# Substitutions in a minibinder against MazF2

The target is the probable endoribonuclease MazF2 from Mycobacterium tuberculosis.

Target sequence: MRRGELWFAATPGGDRPVLVLTRDPVADRIGAVVVVALTRTRRGLVSELELTAVENRVPSDCVVNFDNIHTLPRTAFRRRITRLSPARLHEACQTLRASTGC

Starting binder sequence: MSEVERVRAEISRALRRAEELGLDSPNEVFRMLSPVIYRADNDALIEAVQSLPPEERERFEDAVFA

Computed backbone of the complex, before any changes:
Amino acid sequence: MRRGELWFAATPGGDRPVLVLTRDPVADRIGAVVVVALTRTRRGLVSELELTAVENRVPSDCVVNFDNIHTLPRTAFRRRITRLSPARLHEACQTLRASTGC
Amino acid sequence: MSEVERVRAEISRALRRAEELGLDSPNEVFRMLSPVIYRADNDALIEAVQSLPPEERERFEDAVFA
């Protein structure tokens, strides 16, 4: 997996779509990869980035929820969905910064 | 039958099977969906999901994005 990719991955709560945040090439070498879960429910929070299905190539409209950060082993990654465009990944980074107060 | 139509039919079938088995949890429903989700071309999956009846799309979304 690489930074900015969306994957179906095994989380403690079940298989979920996630966004890979760990930078390249570290994501392929490190034992714990930082991810953010994609969720259905939009709450309008500064910590959320909306993804429309067609424009972002995800199965349905969803939200990257930066209040829901995990670390997952590389063996948890099931199937790659897509990779965010550079512009969307930049927006994701800005949203992460906002959600963490950095 | 197009790939999109096949994927949509497989999703509907999996949801119907989950209902027949009384599977209520998102994780259980996802397990019924995962074969088509993991096999389908992503563009076909997107289009198929968008063509689902609203009730089925909601069930798909509940299972996938729980």
């Amino acid at each position: 997996m690489r930074r900015g990719e969306l994957w179906f991955a095994a989380t403690p709560g079940g298989d979920r779509p996630v966004l890979v945040l760990t930078r390249d090439p570290v994501a392929d070498r490190i034992g714990a990869v930082v991810v953010v879960a994609l969720t259905r429910t939009r709450r309008g929070l500064v910590s959320e980035l909306e993804l429309t299905a067609v424009e972002n190539r995800v199965p349905s409209d969803c939200v990257v929820n930066f209040d829901n950060i995990h670390t997952l082993p590389r063996t948890a990654f099931r199937r790659r969905i897509t990779r965010l465009s550079p512009a969307r990944l930049h927006e994701a980074c800005q949203t992460l910064r906002a959600s963490t107060g950095c | 039958m197009s790939e999109v139509e096949r994927v949509r039919a497989e999703i509907s079938r999996a949801l119907r099977r989950a209902e027949e088995l009384g599977l209520d949890s998102p994780n259980e429903v996802f397990r019924m969906l995962s074969p088509v989700i993991y096999r389908a071309d992503n563009d076909a999956l997107i289009e198929a999901v968008q063509s689902l009846p609203p009730e089925e799309r909601e069930r798909f979304e509940d299972a996938v994005f729980a």

All structures and binding outcomes here come from computed models of the complex, not from measurements.

## 1. R57F/F65W

The binder substitutions R57F/F65W are predicted to be very damaging relative to the starting design, which remains the parent. Binder R57 only grazes target S60, whereas binder F65 nestles among target P17, L38, T39, R40, S60 and C62. Tryptophan may be too large for that pocket, but the variant has no reliable pose to confirm it.

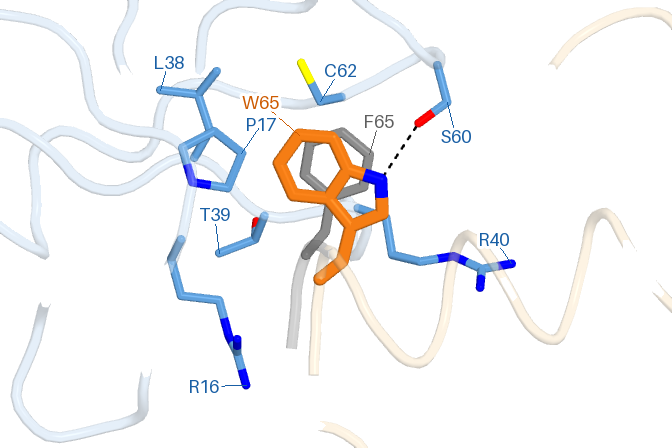
F65W near target P17, L38, R40 and C62, with the old side chain gray, the new one orange and target residues blue. Only one of the repeated predictions is pictured each time, with dashes for its possible hydrogen bonds; only those that persist from model to model count as bonds in the text.

## 2. A40W/V64G

A40W/V64G ranks far lower than the parent. Binder A40, in a loop, hydrogen-bonds through its backbone to target R79, and V64 in binder helix 4 rests on target F8 and P17. The variant cannot be placed confidently; tryptophan may crowd the loop, or glycine may cost both packing and helix stability.

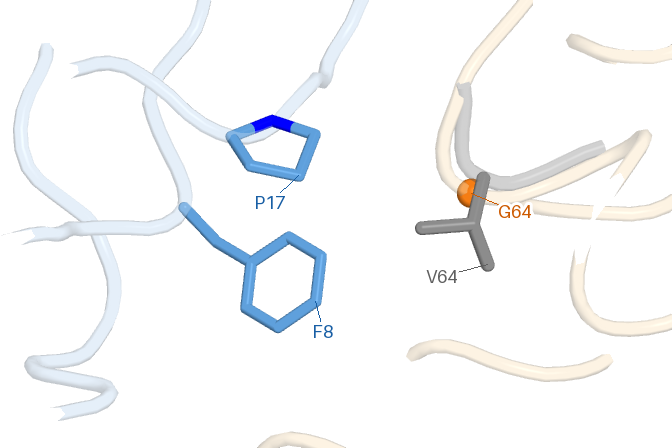
V64G beside target F8 and P17.

## 3. D62N

D62N is predicted to be neutral and is not kept. The salt bridge from binder helix 4 to target R40 becomes a hydrogen bond, suggesting that this charge is dispensable. Elsewhere, the backbone of binder A66 gains a bond to target R16, while binder F65 loses its packing against target S60.

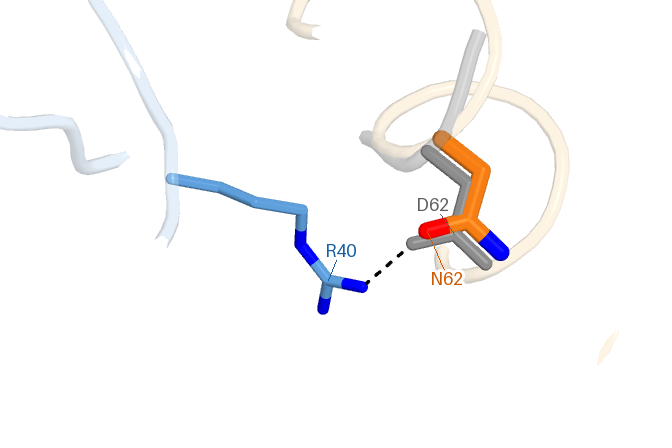
D62N with target R40.

## 4. I37D/E58Y

The pair I37D/E58Y is predicted to be strongly deleterious. In the parent, I37 on helix 2 lies against target F8, and E58 on helix 4 pairs with target R40. No dependable pose emerges. Placing a charge beside an aromatic ring and removing a salt bridge are both plausible costs.

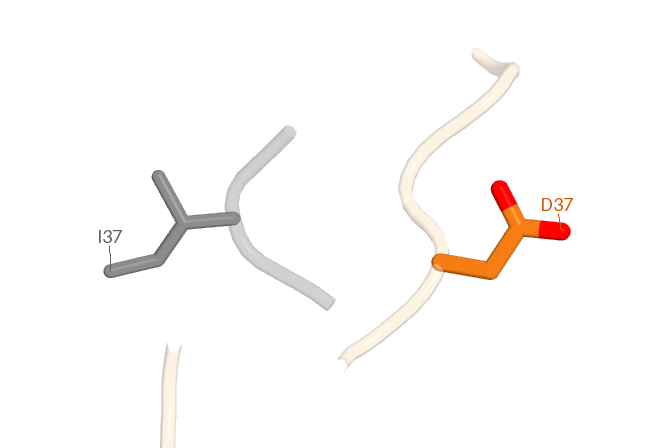
I37D, with the old binder overlaid on the new pose and no target residue near enough to draw.

## 5. R57S/F65V

With R57S/F65V, the design ranks much lower. Binder R57 has little contact to lose, so suspicion falls on valine being too short for the pocket that binder F65 fills. The binding mode is uncertain, however, and neither substitution is isolated.

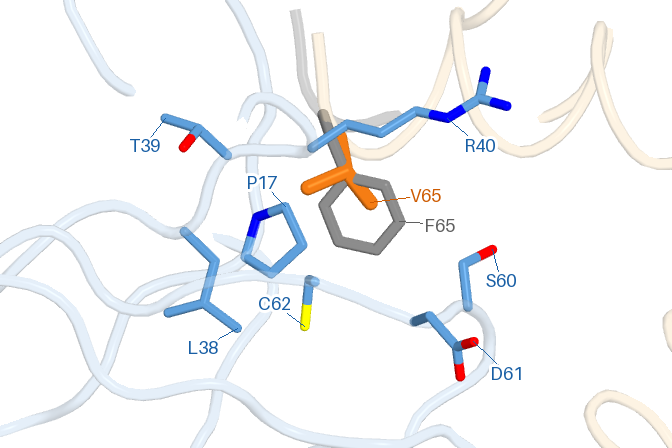
F65V among target P17, L38, T39, R40 and C62.

## 6. A66D

A66D is predicted to be tolerated, and the parent stays. The binder's terminal alanine skims target R16; aspartate skims target R16 and R40 without forming a salt bridge. Several other contacts disappear at no evident cost, including the bridge between binder E58 and target R40.

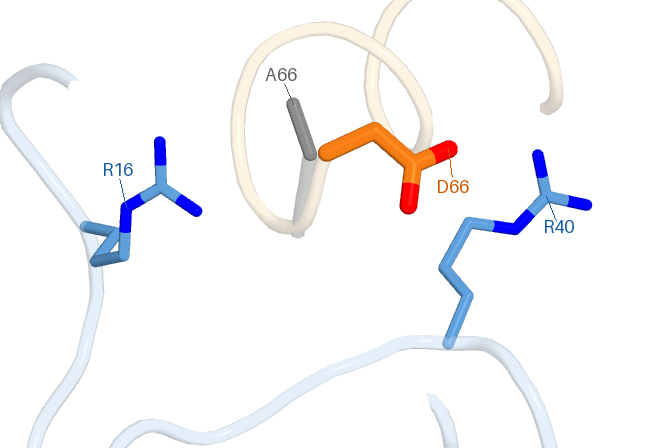
A66D near target R16 and R40.

## 7. Q50H/V64I

Q50H/V64I ranks level with the parent and is not carried forward. Binder position 50, in helix 3, scarcely reaches target A53 and V54 with either side chain. Binder I64 keeps target F8 but loses P17. Other contacts shift both ways, with binder V49 replacing L45 against target P59.

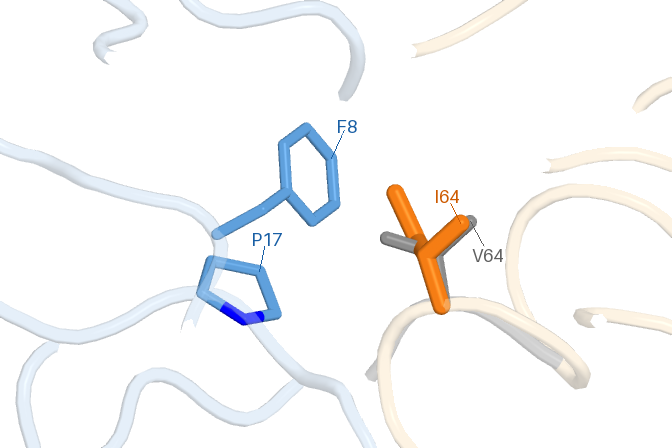
V64I next to target F8 and P17.

## 8. F30A/V64F/F65W

Together, F30A/V64F/F65W are predicted to be severely harmful. Alanine removes the helix 2 ring that covers target F8 and D15, while the other substitutions enlarge neighbouring binder residues that both meet target P17. A gap in one place and crowding in another could explain the result, though no trustworthy complex is obtained.

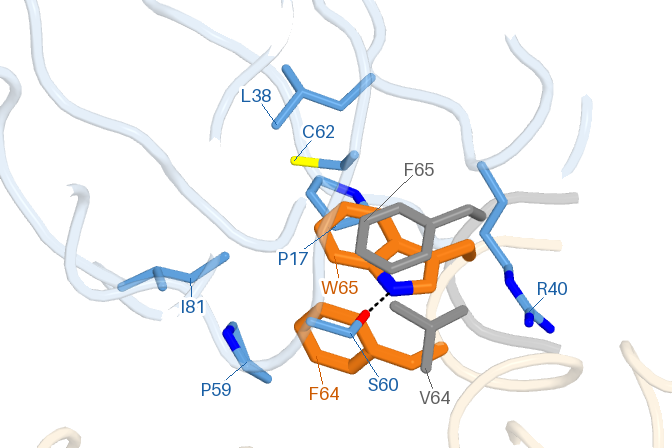
V64F and F65W with target P17, L38, R40, P59 and I81.

## 9. N27S/Y38H

N27S/Y38H ranks far lower. The parent's N27 hydrogen-bonds to target R16 and the G13 backbone. Binder Y38, also on helix 2, lies against target F8, R78 and R79 and bonds to target D15. The shorter replacements may miss these partners, but the variant's placement is unresolved.

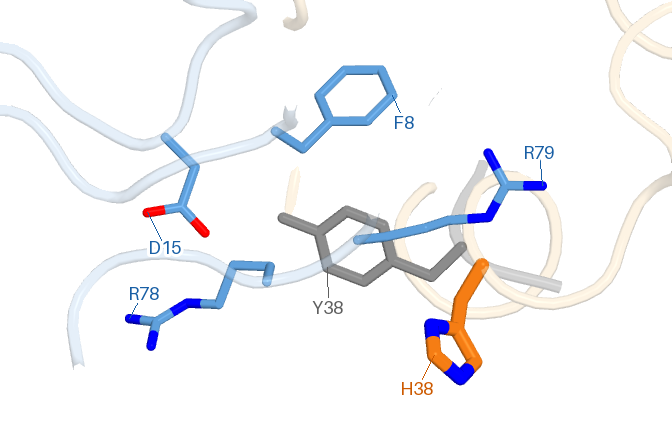
Y38H with target F8, D15, R78 and R79.

## 10. E58D

E58D is predicted to be beneficial, and this design becomes the parent. Both acids form a salt bridge with target R40, so the contacts do not explain the gain. Aspartate is one methylene shorter and may hold the same pairing with less flexibility to lose.

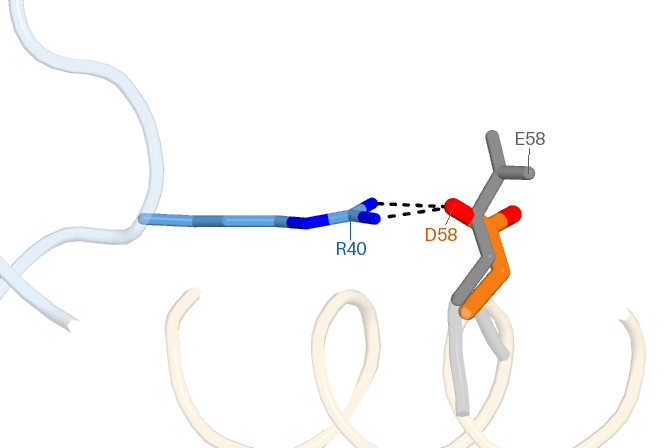
E58D beside target R40.

## 11. I37L/E61D

I37L/E61D is predicted to be highly advantageous, and both substitutions are kept. Like isoleucine, binder L37 touches target F8 and makes a backbone hydrogen bond to target R79. Binder D61, in helix 4, retains packing with target R40 and a hydrogen bond to target S60, but gives up glutamate's salt bridge to R40. Binder V64 also loses contact with target F8. A subtler improvement in fit may be responsible, but the contacts do not reveal it, and neither substitution can be credited alone.

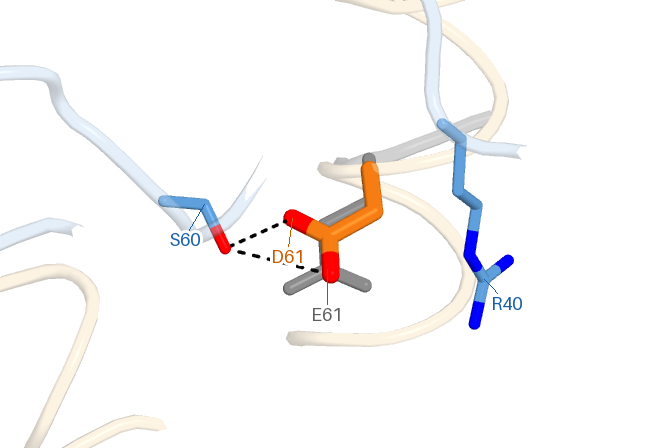
E61D with target R40 and S60.

## 12. Y38D/I46W/Q50M

Against the new parent, Y38D/I46W/Q50M ranks much lower. Aspartate removes the binder ring lying on target F8 and R78 and could repel target D15. Tryptophan adds bulk where binder I46 meets target R57 and V58, while binder Q50 is peripheral. Without a credible pose, the cause stays open.

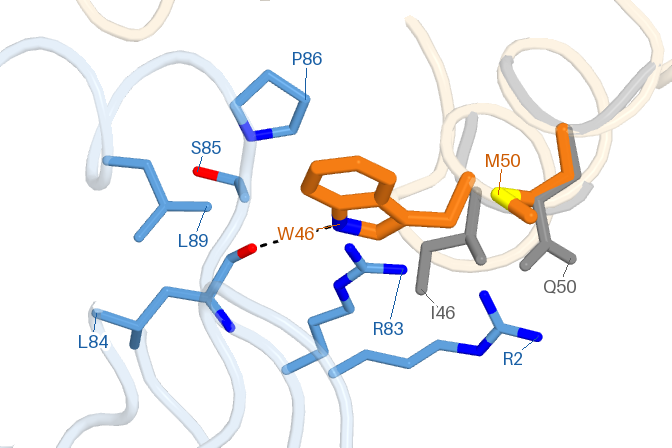
I46W and Q50M near target R2, R83, L84 and P86, with the old binder overlaid on the new pose.

## 13. R13A/Y38E/N42I

R13A/Y38E/N42I is predicted to be harmful. Binder position 13, in helix 1, has no stable target contact before or after. Binder E38 only brushes target R78 and R79, losing tyrosine's packing and hydrogen bonds, which seems the likeliest cost. In helix 3, N42I trades hydrogen bonds to the backbone of target R57 and I81 for packing against target R79, while still touching I81.

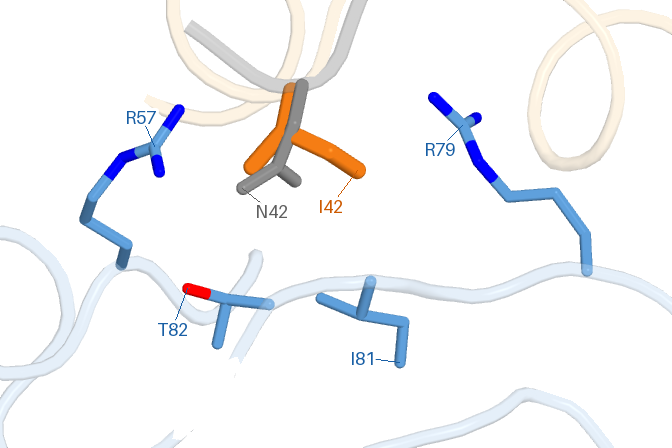
N42I among target R57, R79, I81 and T82.

## 14. F65L

F65L is predicted to be harmless, though the parent keeps phenylalanine. Leucine holds the same pocket contacts except target S60 and preserves the backbone-to-backbone hydrogen bond with target R40. Binder V49 also picks up target P59. The pocket apparently accepts a sizeable hydrophobic side chain without requiring a ring.

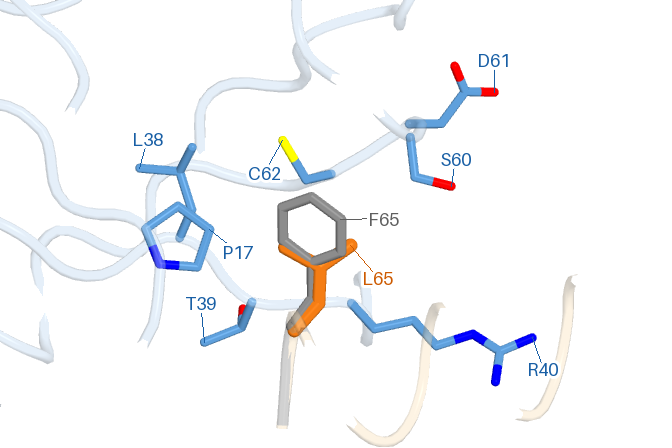
F65L among target P17, L38, R40, S60 and C62.

## 15. D62N/A66P

D62N/A66P ranks slightly higher and becomes the parent. Binder N62 loses the salt bridge to target R40 and hardly contacts it. At the binder's terminus, alanine's backbone bond to target R16 gives way to proline packing against R16 and a backbone bond to target T39. Since D62N was neutral in an earlier parent, the rigid proline may supply the small gain.

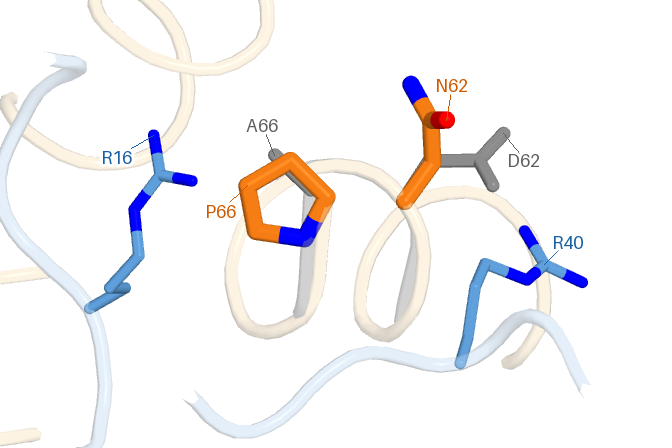
D62N and A66P with target R16 and R40.

## 16. D58E/P66A

The double reversion D58E/P66A is predicted to be deleterious. Binder E58 keeps aspartate's salt bridge and backbone bond to target R40. Binder A66 regains its bond to target R16 but loses proline's packing and the bond to target T39. The drop agrees with designs 10 and 15, although its share between the substitutions is unknown.

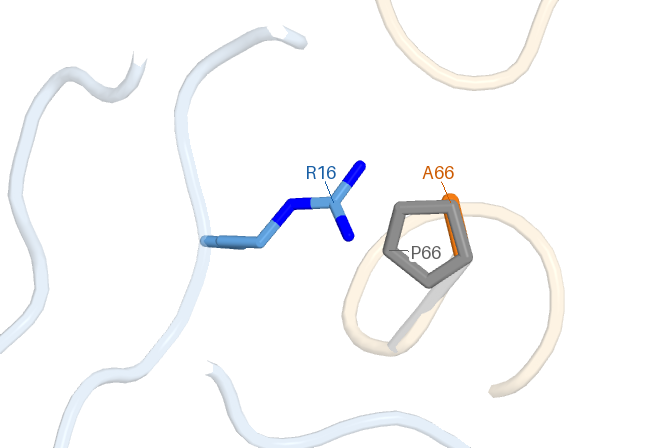
P66A beside target R16.

## 17. E28D/N42I

E28D/N42I is predicted to be neutral, leaving the parent unchanged. Neither acid at binder position 28, in helix 2, steadily contacts the target. Binder I42 again exchanges hydrogen bonds to the target backbone for nonpolar contact with target R79, apparently an even trade. Binder F65 gains target P59, and binder R57 loses a hydrogen bond to target S60.

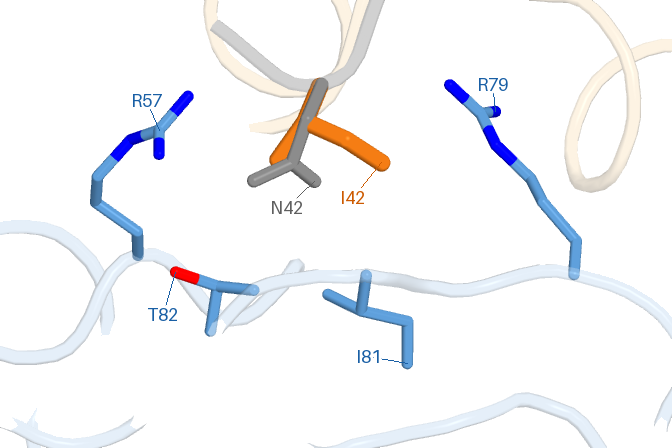
N42I near target R57, R79, I81 and T82.

## 18. Y38L/D58E

The Y38L/D58E design ranks lower. Binder L38 still meets target F8 and R78 but cannot make tyrosine's hydrogen bond to target D15. Binder E58 keeps the salt bridge to target R40 without the backbone bond, and binder D43 loses its bridge to target R57. Because design 10 already favored aspartate at 58, leucine cannot be singled out.

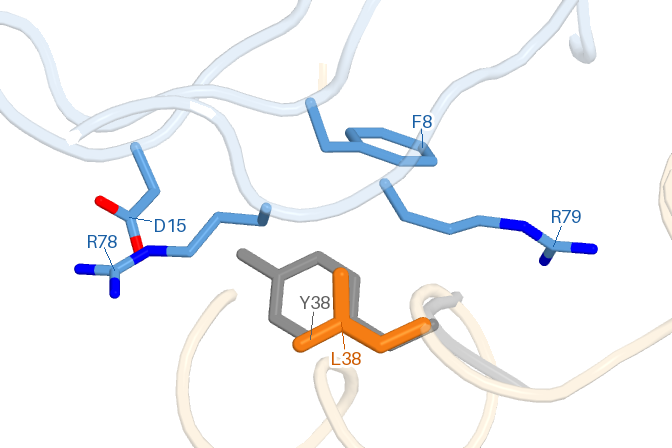
Y38L with target F8, D15, R78 and R79.

## 19. F30Y/N42I/E47A

F30Y/N42I/E47A is predicted to be slightly helpful, and all three are kept. Binder Y30 covers target F8 and D15 as phenylalanine did, binder I42 lies against target R79 and I81, and position 47 in binder helix 3 has no lasting contact either way. The shifts at binder F65 and R57 from design 17 recur. Binder Y38 loses its hydrogen bond to target D15, so that bond seems dispensable. No single contact accounts for the gain.

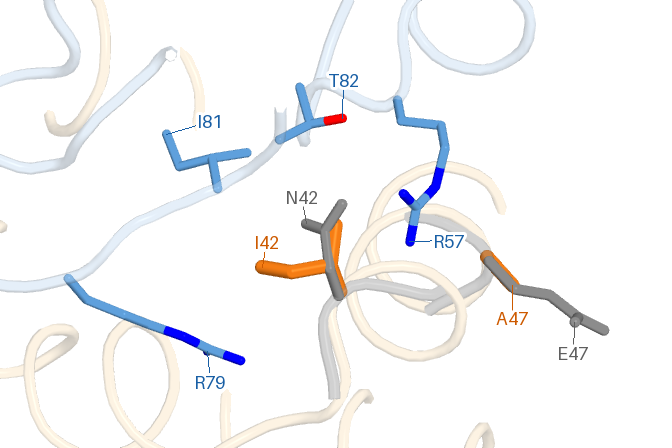
N42I and E47A with target R57, R79, I81 and T82.

## What MazF2 wants from a binder

Design 19 is the best overall. It carries F30Y/I37L/N42I/E47A/E58D/E61D/D62N/A66P, ranks far higher than the start and has a confidently predicted interface.

Final binder sequence: MSEVERVRAEISRALRRAEELGLDSPNEVYRMLSPVLYRADIDALIAAVQSLPPEERDRFDNAVFP

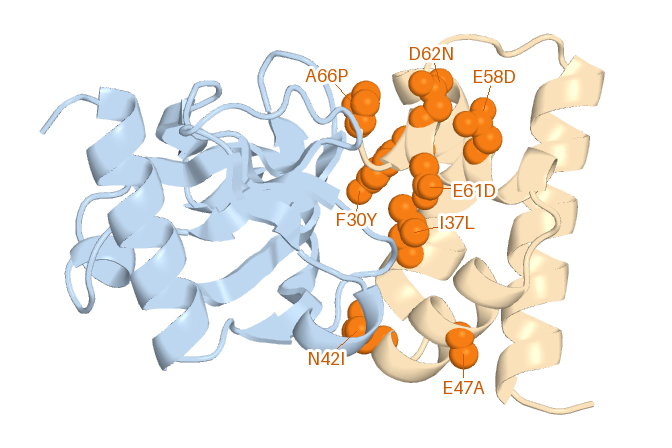
The final complex, with the target pale blue, the binder pale orange and side chains that differ from the start as orange spheres.

The predictions favor hydrophobic cover for target F8 from binder helix 2: an aromatic residue at 30, leucine or isoleucine at 37, and tyrosine at 38. Every design replacing binder Y38 ranks lower, though each carries other substitutions. In helix 3, binder position 42 accepts asparagine or isoleucine, while binder D43, L45 and I46 supply a salt bridge and packing along the target's R57–P59 loop.

Around target R40, the models favor short acids: aspartate at binder 58, helpful alone, and aspartate at binder 61, which gives the largest gain jointly with I37L. Binder position 62 needs no charge. Binder 64 takes valine or isoleucine, binder 65 suits phenylalanine or leucine in the pocket lined by target P17, L38 and C62, and a terminal proline against target R16 may add a little.

The predictions disfavor designs with acids at binder 37 or 38, tryptophan or valine at 65, tryptophan at 40 or 46, or the side chain stripped from 30 or 64. These warnings all come from combined substitutions, so each is less certain than the predicted loss of the design that contains it.